Side-chain requirements of a minibinder for an enterococcal MarR-type protein

The target was a MarR-type helix-turn-helix domain-containing protein from Enterococcus, and the binder a three-helix miniprotein of 82 residues.

Target sequence: MSKKERRLADWLALSQLLASVDSCLEEQLKSEAGLALNEFYVLYFLSVEGAKKMRLQQLQEKMPLSQSALSRLIGRMEDKRCGVIKRHICTDDKRGIYISVTDKGLEKVAAAEQVVDKVLREVFEQQPILAGFYKSKG

Starting binder sequence: DEEEEEEEEQLRRLAKSLERMFNRFERDDENGKDPNPLEVIQFFRKMAYFQDRSSDRGSDLAREFRRLLDRLFDVFFYRRRR

Predicted structure:
Amino acid sequence: MSKKERRLADWLALSQLLASVDSCLEEQLKSEAGLALNEFYVLYFLSVEGAKKMRLQQLQEKMPLSQSALSRLIGRMEDKRCGVIKRHICTDDKRGIYISVTDKGLEKVAAAEQVVDKVLREVFEQQPILAGFYKSKG
Amino acid sequence: DEEEEEEEEQLRRLAKSLERMFNRFERDDENGKDPNPLEVIQFFRKMAYFQDRSSDRGSDLAREFRRLLDRLFDVFFYRRRR
């Protein structure tokens, strides 16, 4: 099998694995933490940021979403009775939209991280293609 | 139009973000540090998103995806086979 054919086959296998991981995470996050997967990622990225906030553009670089899809997601997360994020608009800066996580958001992401850690630990221990990503002695 | 230009700009920033993540994984690997599983999953999700959004954009962005994919497998997957 050629190197190009092997690379394509490996990428396709990895893509199928990623889809199954996303489905598992979505199910477990919804049942155990009350979060959609993309809501978890928004909260997670804000939580690891030192200032607990970032520009919307920076958040978009971390999210596999179009700008319009991300904006709608942010609107939904802000609009809930117990909002987990806040949007801040600076009229002096054309790119001055900042998103911050609230204390409630920090509580939700902390609980959700335990669910995610459990799922990913099992995936990385039992999937040969992911074991290849970690180095071994040459 | 403006929507197409904005998406192309987003994809170019995404490509740079992916390259930065890859460089960090490579540095950590040289130092014997295993990557965080969540970061690895996110890297692959961003790669898949980039592939999906760049496949219709002509040669420039599609070449960027192929370059990233080739580098990923050559550095981490095929080199490890020793």

The site combined a hydrophobic surface (target Trp11, Leu14, Leu18, Leu120, Phe124 and Phe133) with a loop from Met63 to Ser66 and charged residues such as Arg7, Asp22 and Glu61. Binding was never measured: all structures and outcomes below were computed predictions. Each variant was made from, and compared with, the best design so far, termed the template. Mutated positions always belong to the binder.

1. F44Q/F77H altered two phenylalanines: Phe44 lay against target Leu14, Leu18 and Phe133, and Phe77 against target Ile129 and Phe133. The variant was predicted to be a far worse binder and was discarded. No reliable pose emerged, perhaps because polar side chains were poorly suited to this hydrophobic surface.

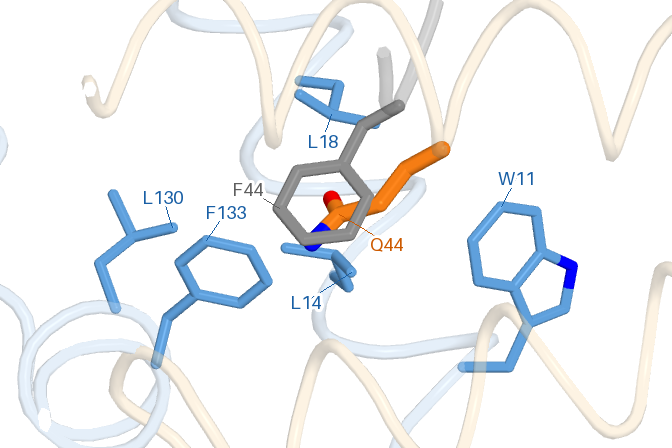
F44Q laid onto the earlier design's pose near target Leu14, Leu18 and Phe133, with the old side chain gray, the new one orange and target residues blue. The close-ups each come from a single predicted structure, whose polar contacts are dashed; some don't hold up in repeat predictions, and the text doesn't count them.

2. F44Y/F77I changed the same two residues, with the same original partners. The computed call was better, and the variant became the template. Tyr44 kept the phenylalanine's contacts and added target Leu130, whereas Ile77 only grazed target Ile129 and Gly132. Binder Phe43 and Arg79 also reached target Phe133. Retaining a ring at 44 plausibly preserved the packing, although neither mutation was tested alone.

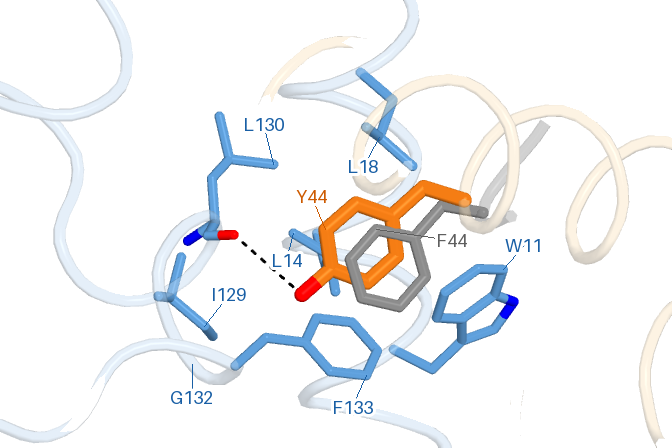
F44Y among target Leu14, Leu18, Leu130 and Phe133.

3. L14F/F65Y replaced Leu14, which brushed target Glu61, and Phe65, which rested on target Trp11. The pair was predicted to weaken binding greatly and was dropped. Phe14 made only marginal contacts, Tyr65 exchanged packing for a hydrogen bond to Trp11, and binder Gln10 lost its bond to the target Leu65 backbone. The tryptophan may have preferred a nonpolar neighbour.

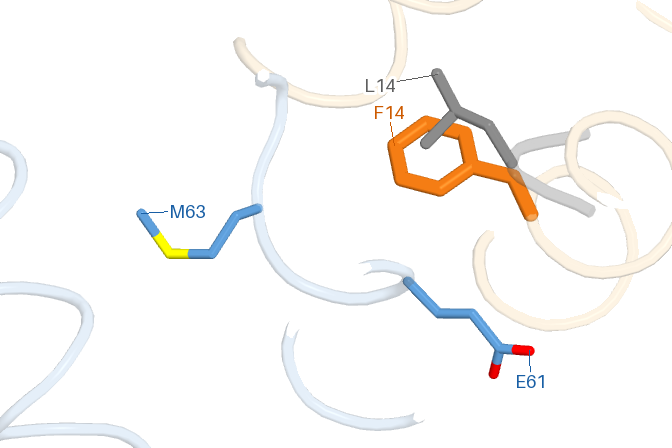
L14F beside target Glu61 and Met63.

4. Q10N/Y49I involved the target loop: Gln10 touched Gln60 and bonded to the Leu65 backbone, while Tyr49 covered Pro64 and Leu65 and bonded to the Ser66 backbone. The variant was expected to bind less avidly than the template, which was retained. Asn10 had no stable partner and Ile49 kept only target Pro64, suggesting that both lacked sufficient reach.

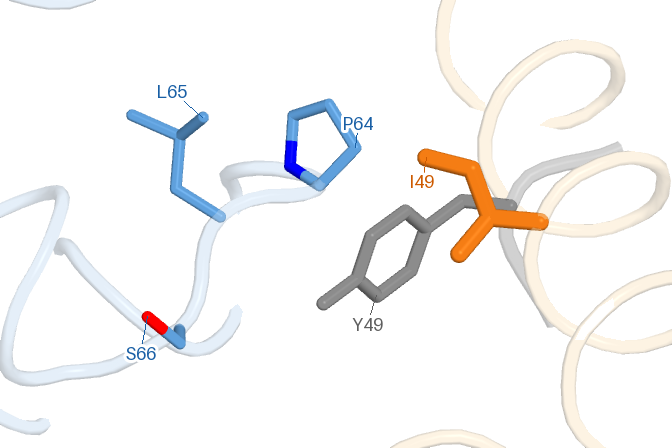
Y49I beside target Pro64, Leu65 and Ser66.

5. D29E/L38R/I41V changed Asp29, loosely near target Phe133 and Lys135; Leu38, against target Phe40, Tyr41, Tyr44 and Leu120; and Ile41, against target Leu120 and Phe124. Predicted affinity stood below that of the template, which remained. Arg38 formed salt bridges with target Glu113 and Asp117 but left Phe40 and Tyr41. Val41 kept its partners and Glu29 stayed peripheral. The new ion pairs possibly failed to repay the lost hydrophobic burial.

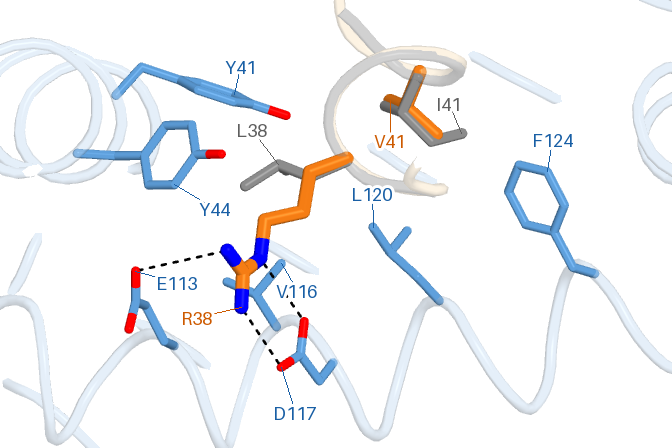
L38R/I41V with target Tyr44, Glu113, Asp117, Leu120 and Phe124.

6. R13Q/Q51D/F65L altered Arg13, which skimmed target Gln57 and Glu61, and two neighbours of target Trp11, the hydrogen-bonded Gln51 and the aromatic Phe65. The model marked it as a much poorer binder, and it was set aside. Asp51 preserved its Trp11 contacts, but Gln13 and Leu65 had no steady partners. Like the third variant, this implicated Phe65 without isolating it.

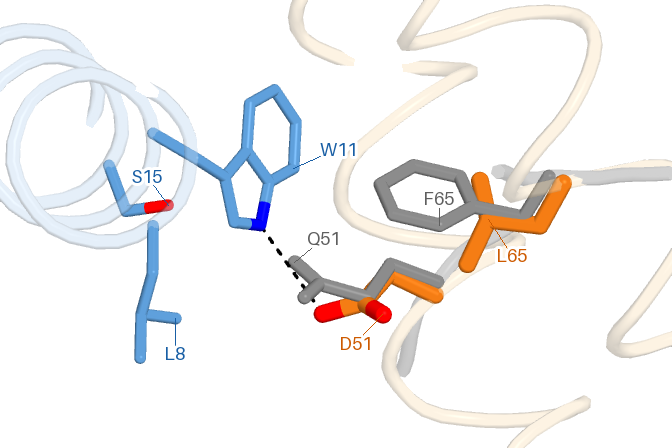
Q51D/F65L with target Leu8, Trp11 and Ser15.

7. F25K/L72V/F73Y replaced Phe25 and Leu72, both against target Phe133, and Phe73, which spanned target Arg7, Asp10 and Trp11. The prediction was worse, so the template stood. Lys25 still met Phe133, but Val72 disengaged, and Tyr73 bonded to Asp10 while leaving Trp11. Thinner packing around the two target rings was a likely cause.

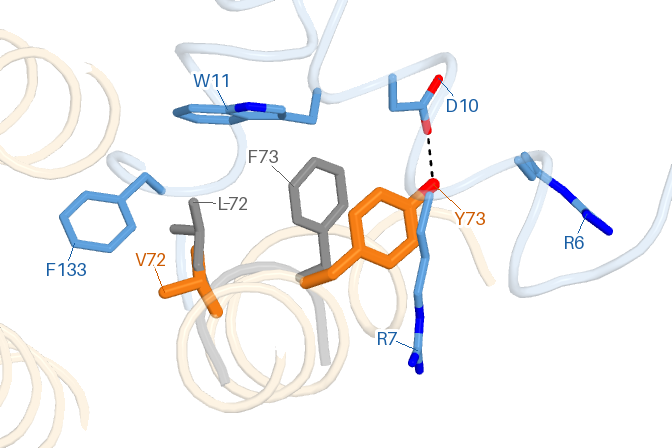
F73Y/L72V with target Arg7, Asp10, Trp11 and Phe133.

8. E6L/Y44F/I77V changed Glu6, which grazed target Gln67; Tyr44, amid target Leu14, Leu18, Leu130 and Phe133; and Ile77, lightly touching target Ile129 and Gly132. The mutations weakened modelled binding and were not kept. Phe44 retained all these partners, while Leu6 and Val77 had none, and binder Phe25 and Phe43 left target Phe133. The tyrosine hydroxyl may have mattered, but the contacts did not establish this.

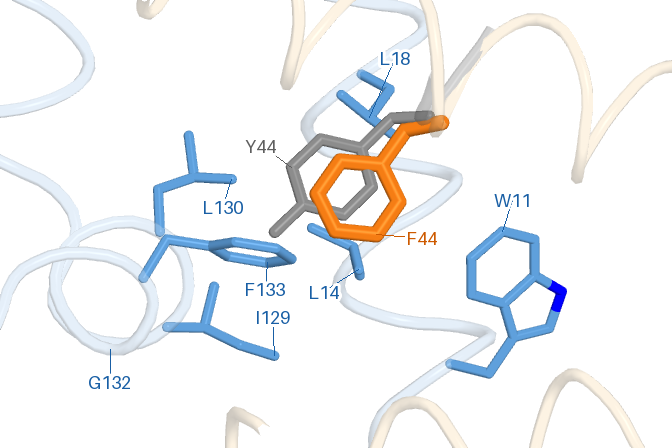
Y44F among target Leu14, Leu18, Leu130 and Phe133.

9. L14K/Y49F/R66D replaced Leu14, marginally near target Glu61; Tyr49, on the target's Pro64 to Ser66 stretch; and Arg66, which brushed target Lys4 and Leu8. The variant was expected to bind more avidly and became the template. Lys14 bonded to the backbone of target Gln60, Met63 and Leu65, Phe49 kept the loop packing without the hydrogen bond, and Asp66 paired with target Lys4. Better electrostatic matching probably contributed, since lysine suits backbone carbonyls and aspartate complements a positive neighbour.

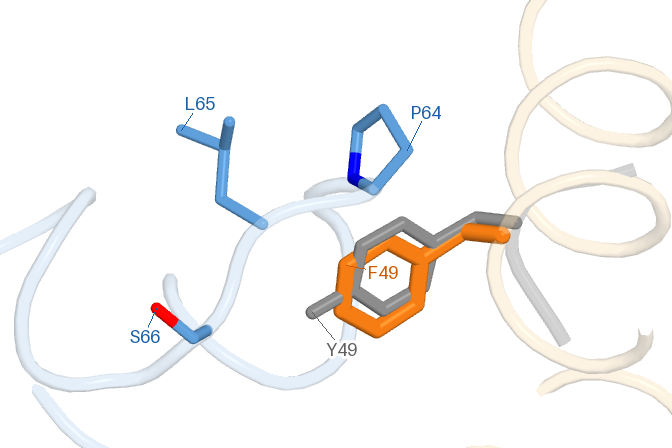
Y49F beside target Pro64, Leu65 and Ser66.

10. Q10R/L72M altered Gln10, now hydrogen-bonded to target Gln60 and Gln67, and Leu72, against target Phe133. Computed affinity fell below the template's, and both mutations were dropped. Arg10 held only Gln67, and Met72 shifted from Phe133 to target Trp11. Glutamine's amide, both donor and acceptor, may have fitted this polar patch better.

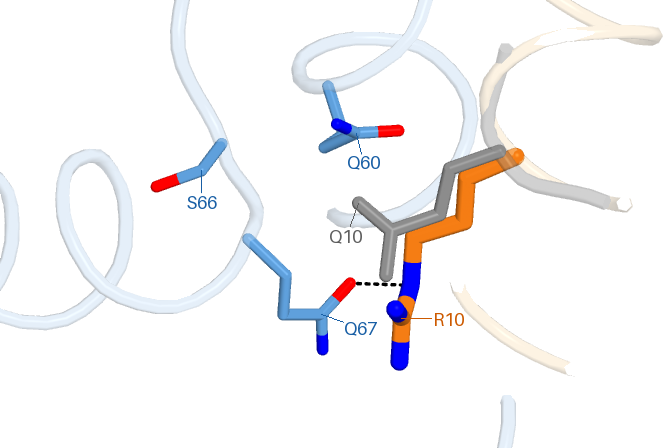
Q10R with target Gln60, Ser66 and Gln67.

11. S17E/Y44L/Q51S changed Ser17, slightly touching target Glu61; Tyr44, in its hydrophobic cluster; and Gln51, bonded to target Trp11. This was probably a worse binder, by prediction, and was not pursued. Glu17 brought a like charge near Glu61, Leu44 lost target Leu130 and Phe133, and Ser51 touched Trp11 without bonding. Any of these could have been responsible.

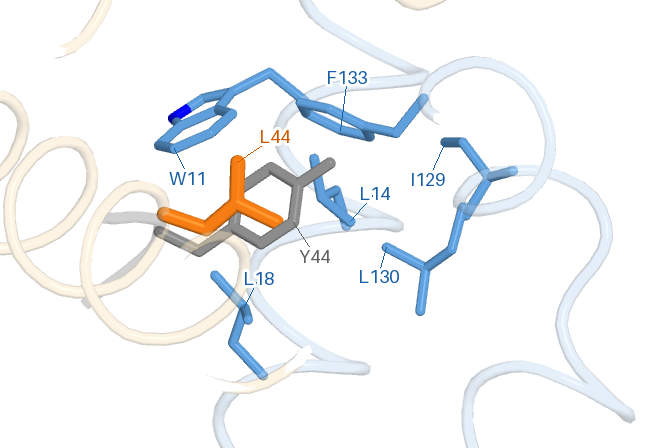
Y44L with target Leu14, Leu18, Leu130 and Phe133.

12. I41Y replaced an isoleucine lying against target Leu18, Leu120 and Phe124. The model's verdict was better, and the variant became the template. The new tyrosine contacted target Leu18, Val21, Asp22, Leu25 and Leu120, and hydrogen-bonded to Asp22 and the backbone of Leu18 and Asp22. This single mutation apparently filled a hydrophobic recess while satisfying its polar edge, outweighing some packing lost by binder Leu38 and Arg45.

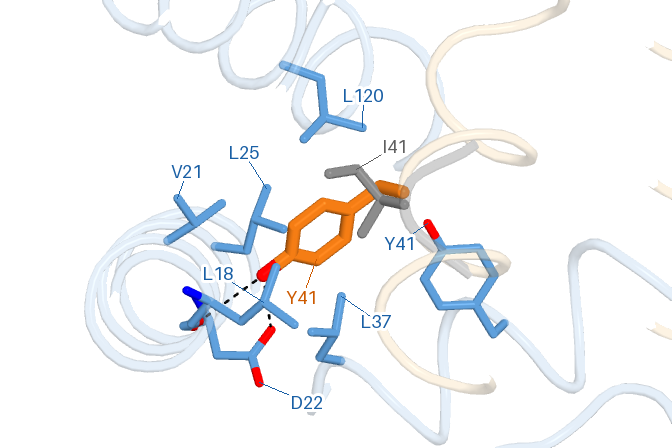
I41Y among target Leu18, Val21, Asp22, Leu25 and Leu120.

13. Y41I/Q42I reversed that mutation and replaced Gln42, which lay against target Tyr41 and Phe45 and bonded to the target Lys62 backbone. The pair was predicted to weaken binding, leaving the template in place. Ile41 reached only target Leu120 and Phe124, while Ile42 added target Tyr44 but lost the backbone bond. The result was consistent with the value of tyrosine at binder position 41.

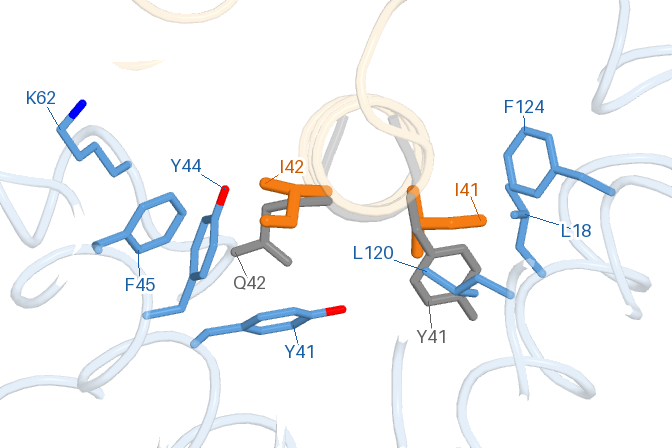
Y41I/Q42I with target Tyr41, Tyr44, Phe45, Lys62, Leu120 and Phe124.

14. F22H/F43M altered two rings that touched target Phe133. The variant was expected to bind about as avidly as the template, which was kept. His22 lost contact, whereas Met43 maintained it. Because several other binder residues surrounded Phe133, these two rings may have been partly redundant.

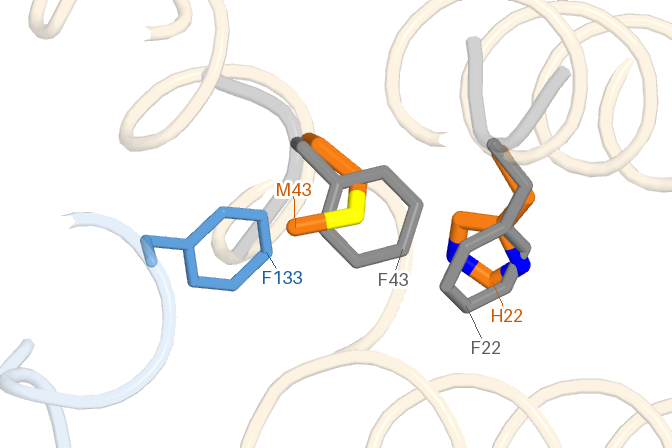
F43M/F22H beside target Phe133.

15. E39D shortened a glutamate that was hydrogen-bonded to target Tyr44. Predicted affinity stood roughly level with that of the template, so the mutation was not adopted. Asp39 made the same bond, suggesting that either carboxylate could reach the hydroxyl.

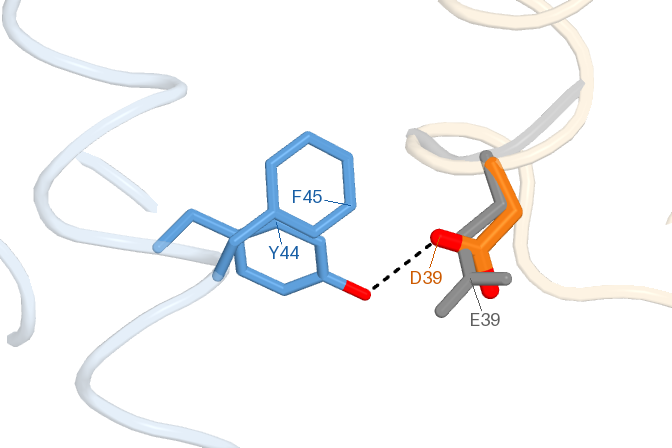
E39D beside target Tyr44 and Phe45.

16. A48Y/F76L changed Ala48, which grazed target Trp11 and Leu18, and Phe76, against target Phe133. The variant was modelled as a poorer binder and was discarded. Tyr48 met target Ser15 and Leu76 still touched Phe133, but binder Tyr44 lost a hydrogen bond to the target Leu130 backbone. The bulky Tyr48 may have displaced its neighbour, or leucine may have covered Phe133 less well.

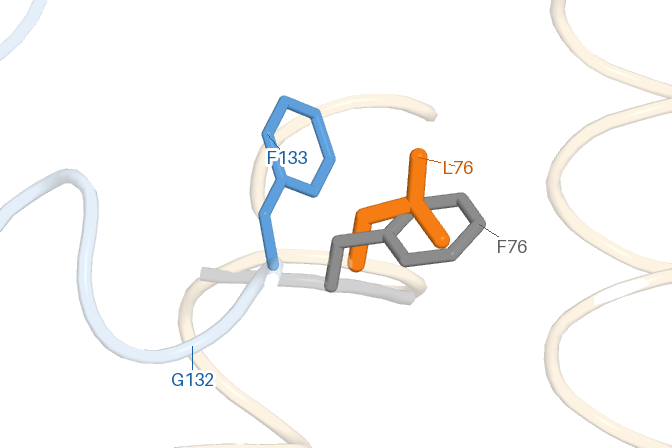
F76L beside target Gly132 and Phe133.

17. K14N/R80Y replaced two residues bonded to the target backbone, Lys14 at Gln60, Met63 and Leu65, and Arg80 at Tyr134. The computed call was no real difference, and the template stayed. Asn14 only brushed target Gln60 and Glu61, while Tyr80 settled against target Pro128 and Ile129. Either the lost bonds contributed little or the new packing compensated.

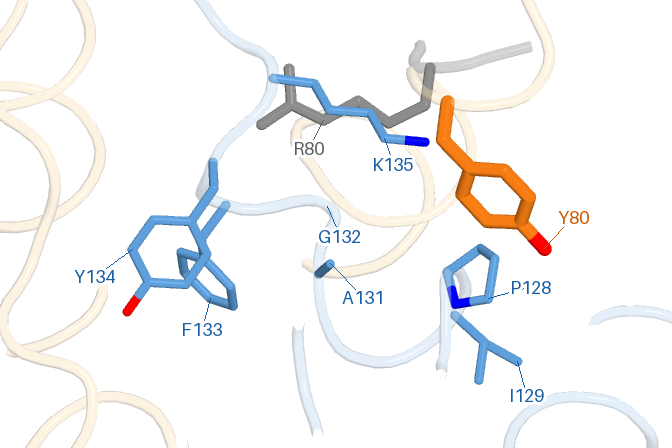
R80Y with target Pro128, Ile129 and Tyr134.

18. R13L/A48H altered Arg13, now against target Gln57 and Glu61, and Ala48, lightly touching target Trp11 and Leu18. The pair left predicted binding essentially unchanged and was not carried forward. Leu13 loosened its contacts, while His48 lay against Leu18. Position 48 thus seemed able to accept a small ring.

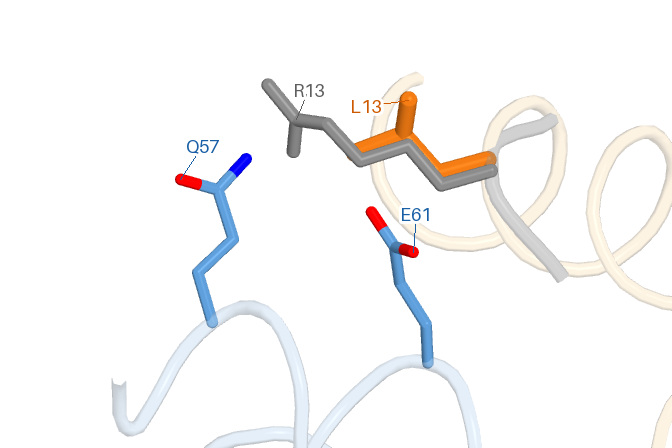
R13L beside target Gln57 and Glu61.

19. F22Y added a hydroxyl to a ring touching target Phe133. The variant was expected to bind about as well as the template, which was retained. Tyr22 kept that contact, and binder Asp29 lost its salt bridge to target Lys135 at no evident cost. Position 22 appeared permissive.

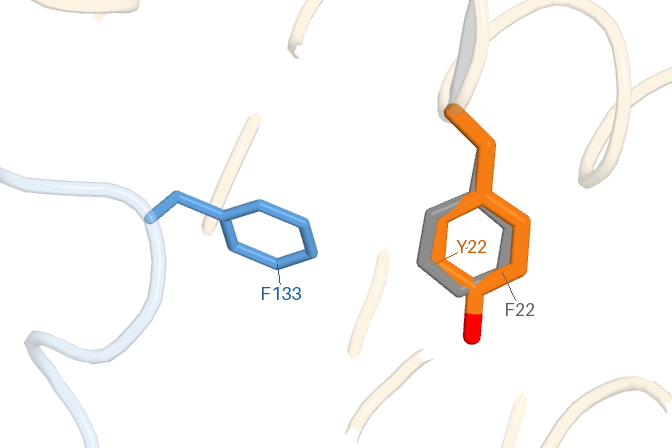
F22Y beside target Phe133.

The best design overall was the twelfth variant, which carried L14K/I41Y/F44Y/Y49F/R66D/F77I. It had a confidently modelled interface and was predicted to bind far better than the starting design.

Final binder sequence: DEEEEEEEEQLRRKAKSLERMFNRFERDDENGKDPNPLEVYQFYRKMAFFQDRSSDRGSDLAREFDRLLDRLFDVFIYRRRR

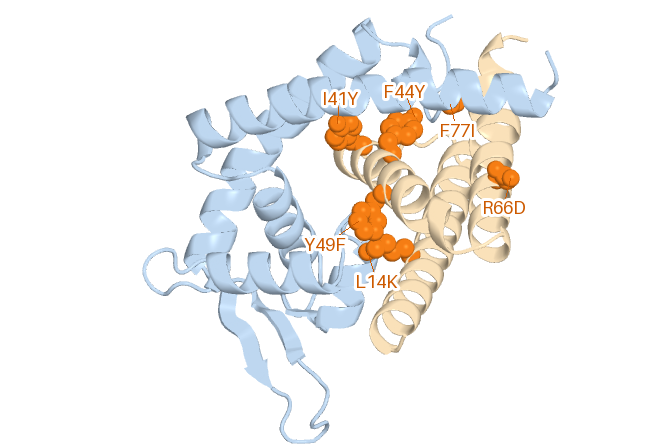
The final complex, with the target pale blue, the binder pale orange and the side chains that differ from the start shown as orange spheres.

The predictions favored an aromatic core on the binder's second helix. The firmest evidence was for tyrosine at 41, which combined hydrophobic packing with hydrogen bonds around target Asp22. They also favored tyrosine at 44, spanning target Leu18, Leu130 and Phe133, with leucine at 38 and an aromatic at 49 over the target loop. On the third helix, the preferred designs kept Phe65 and Phe73 against target Trp11, and Leu72 and Phe76 against target Phe133. At the edges they had Gln10, Gln42 and Gln51 as hydrogen-bonding residues, and Asp66 opposite target Lys4. Lys14 belonged to the best design but seemed replaceable, as did the residues at 13, 22, 39, 43 and 80.

The predictions disfavored nonaromatic residues at 44, smaller side chains around target Trp11 and Phe133, an acid near target Glu61, and the exchange of hydrophobic packing for polar contacts at 38, 65 or 73. These cautions came from combined mutations, so the contribution of each position remained an inference.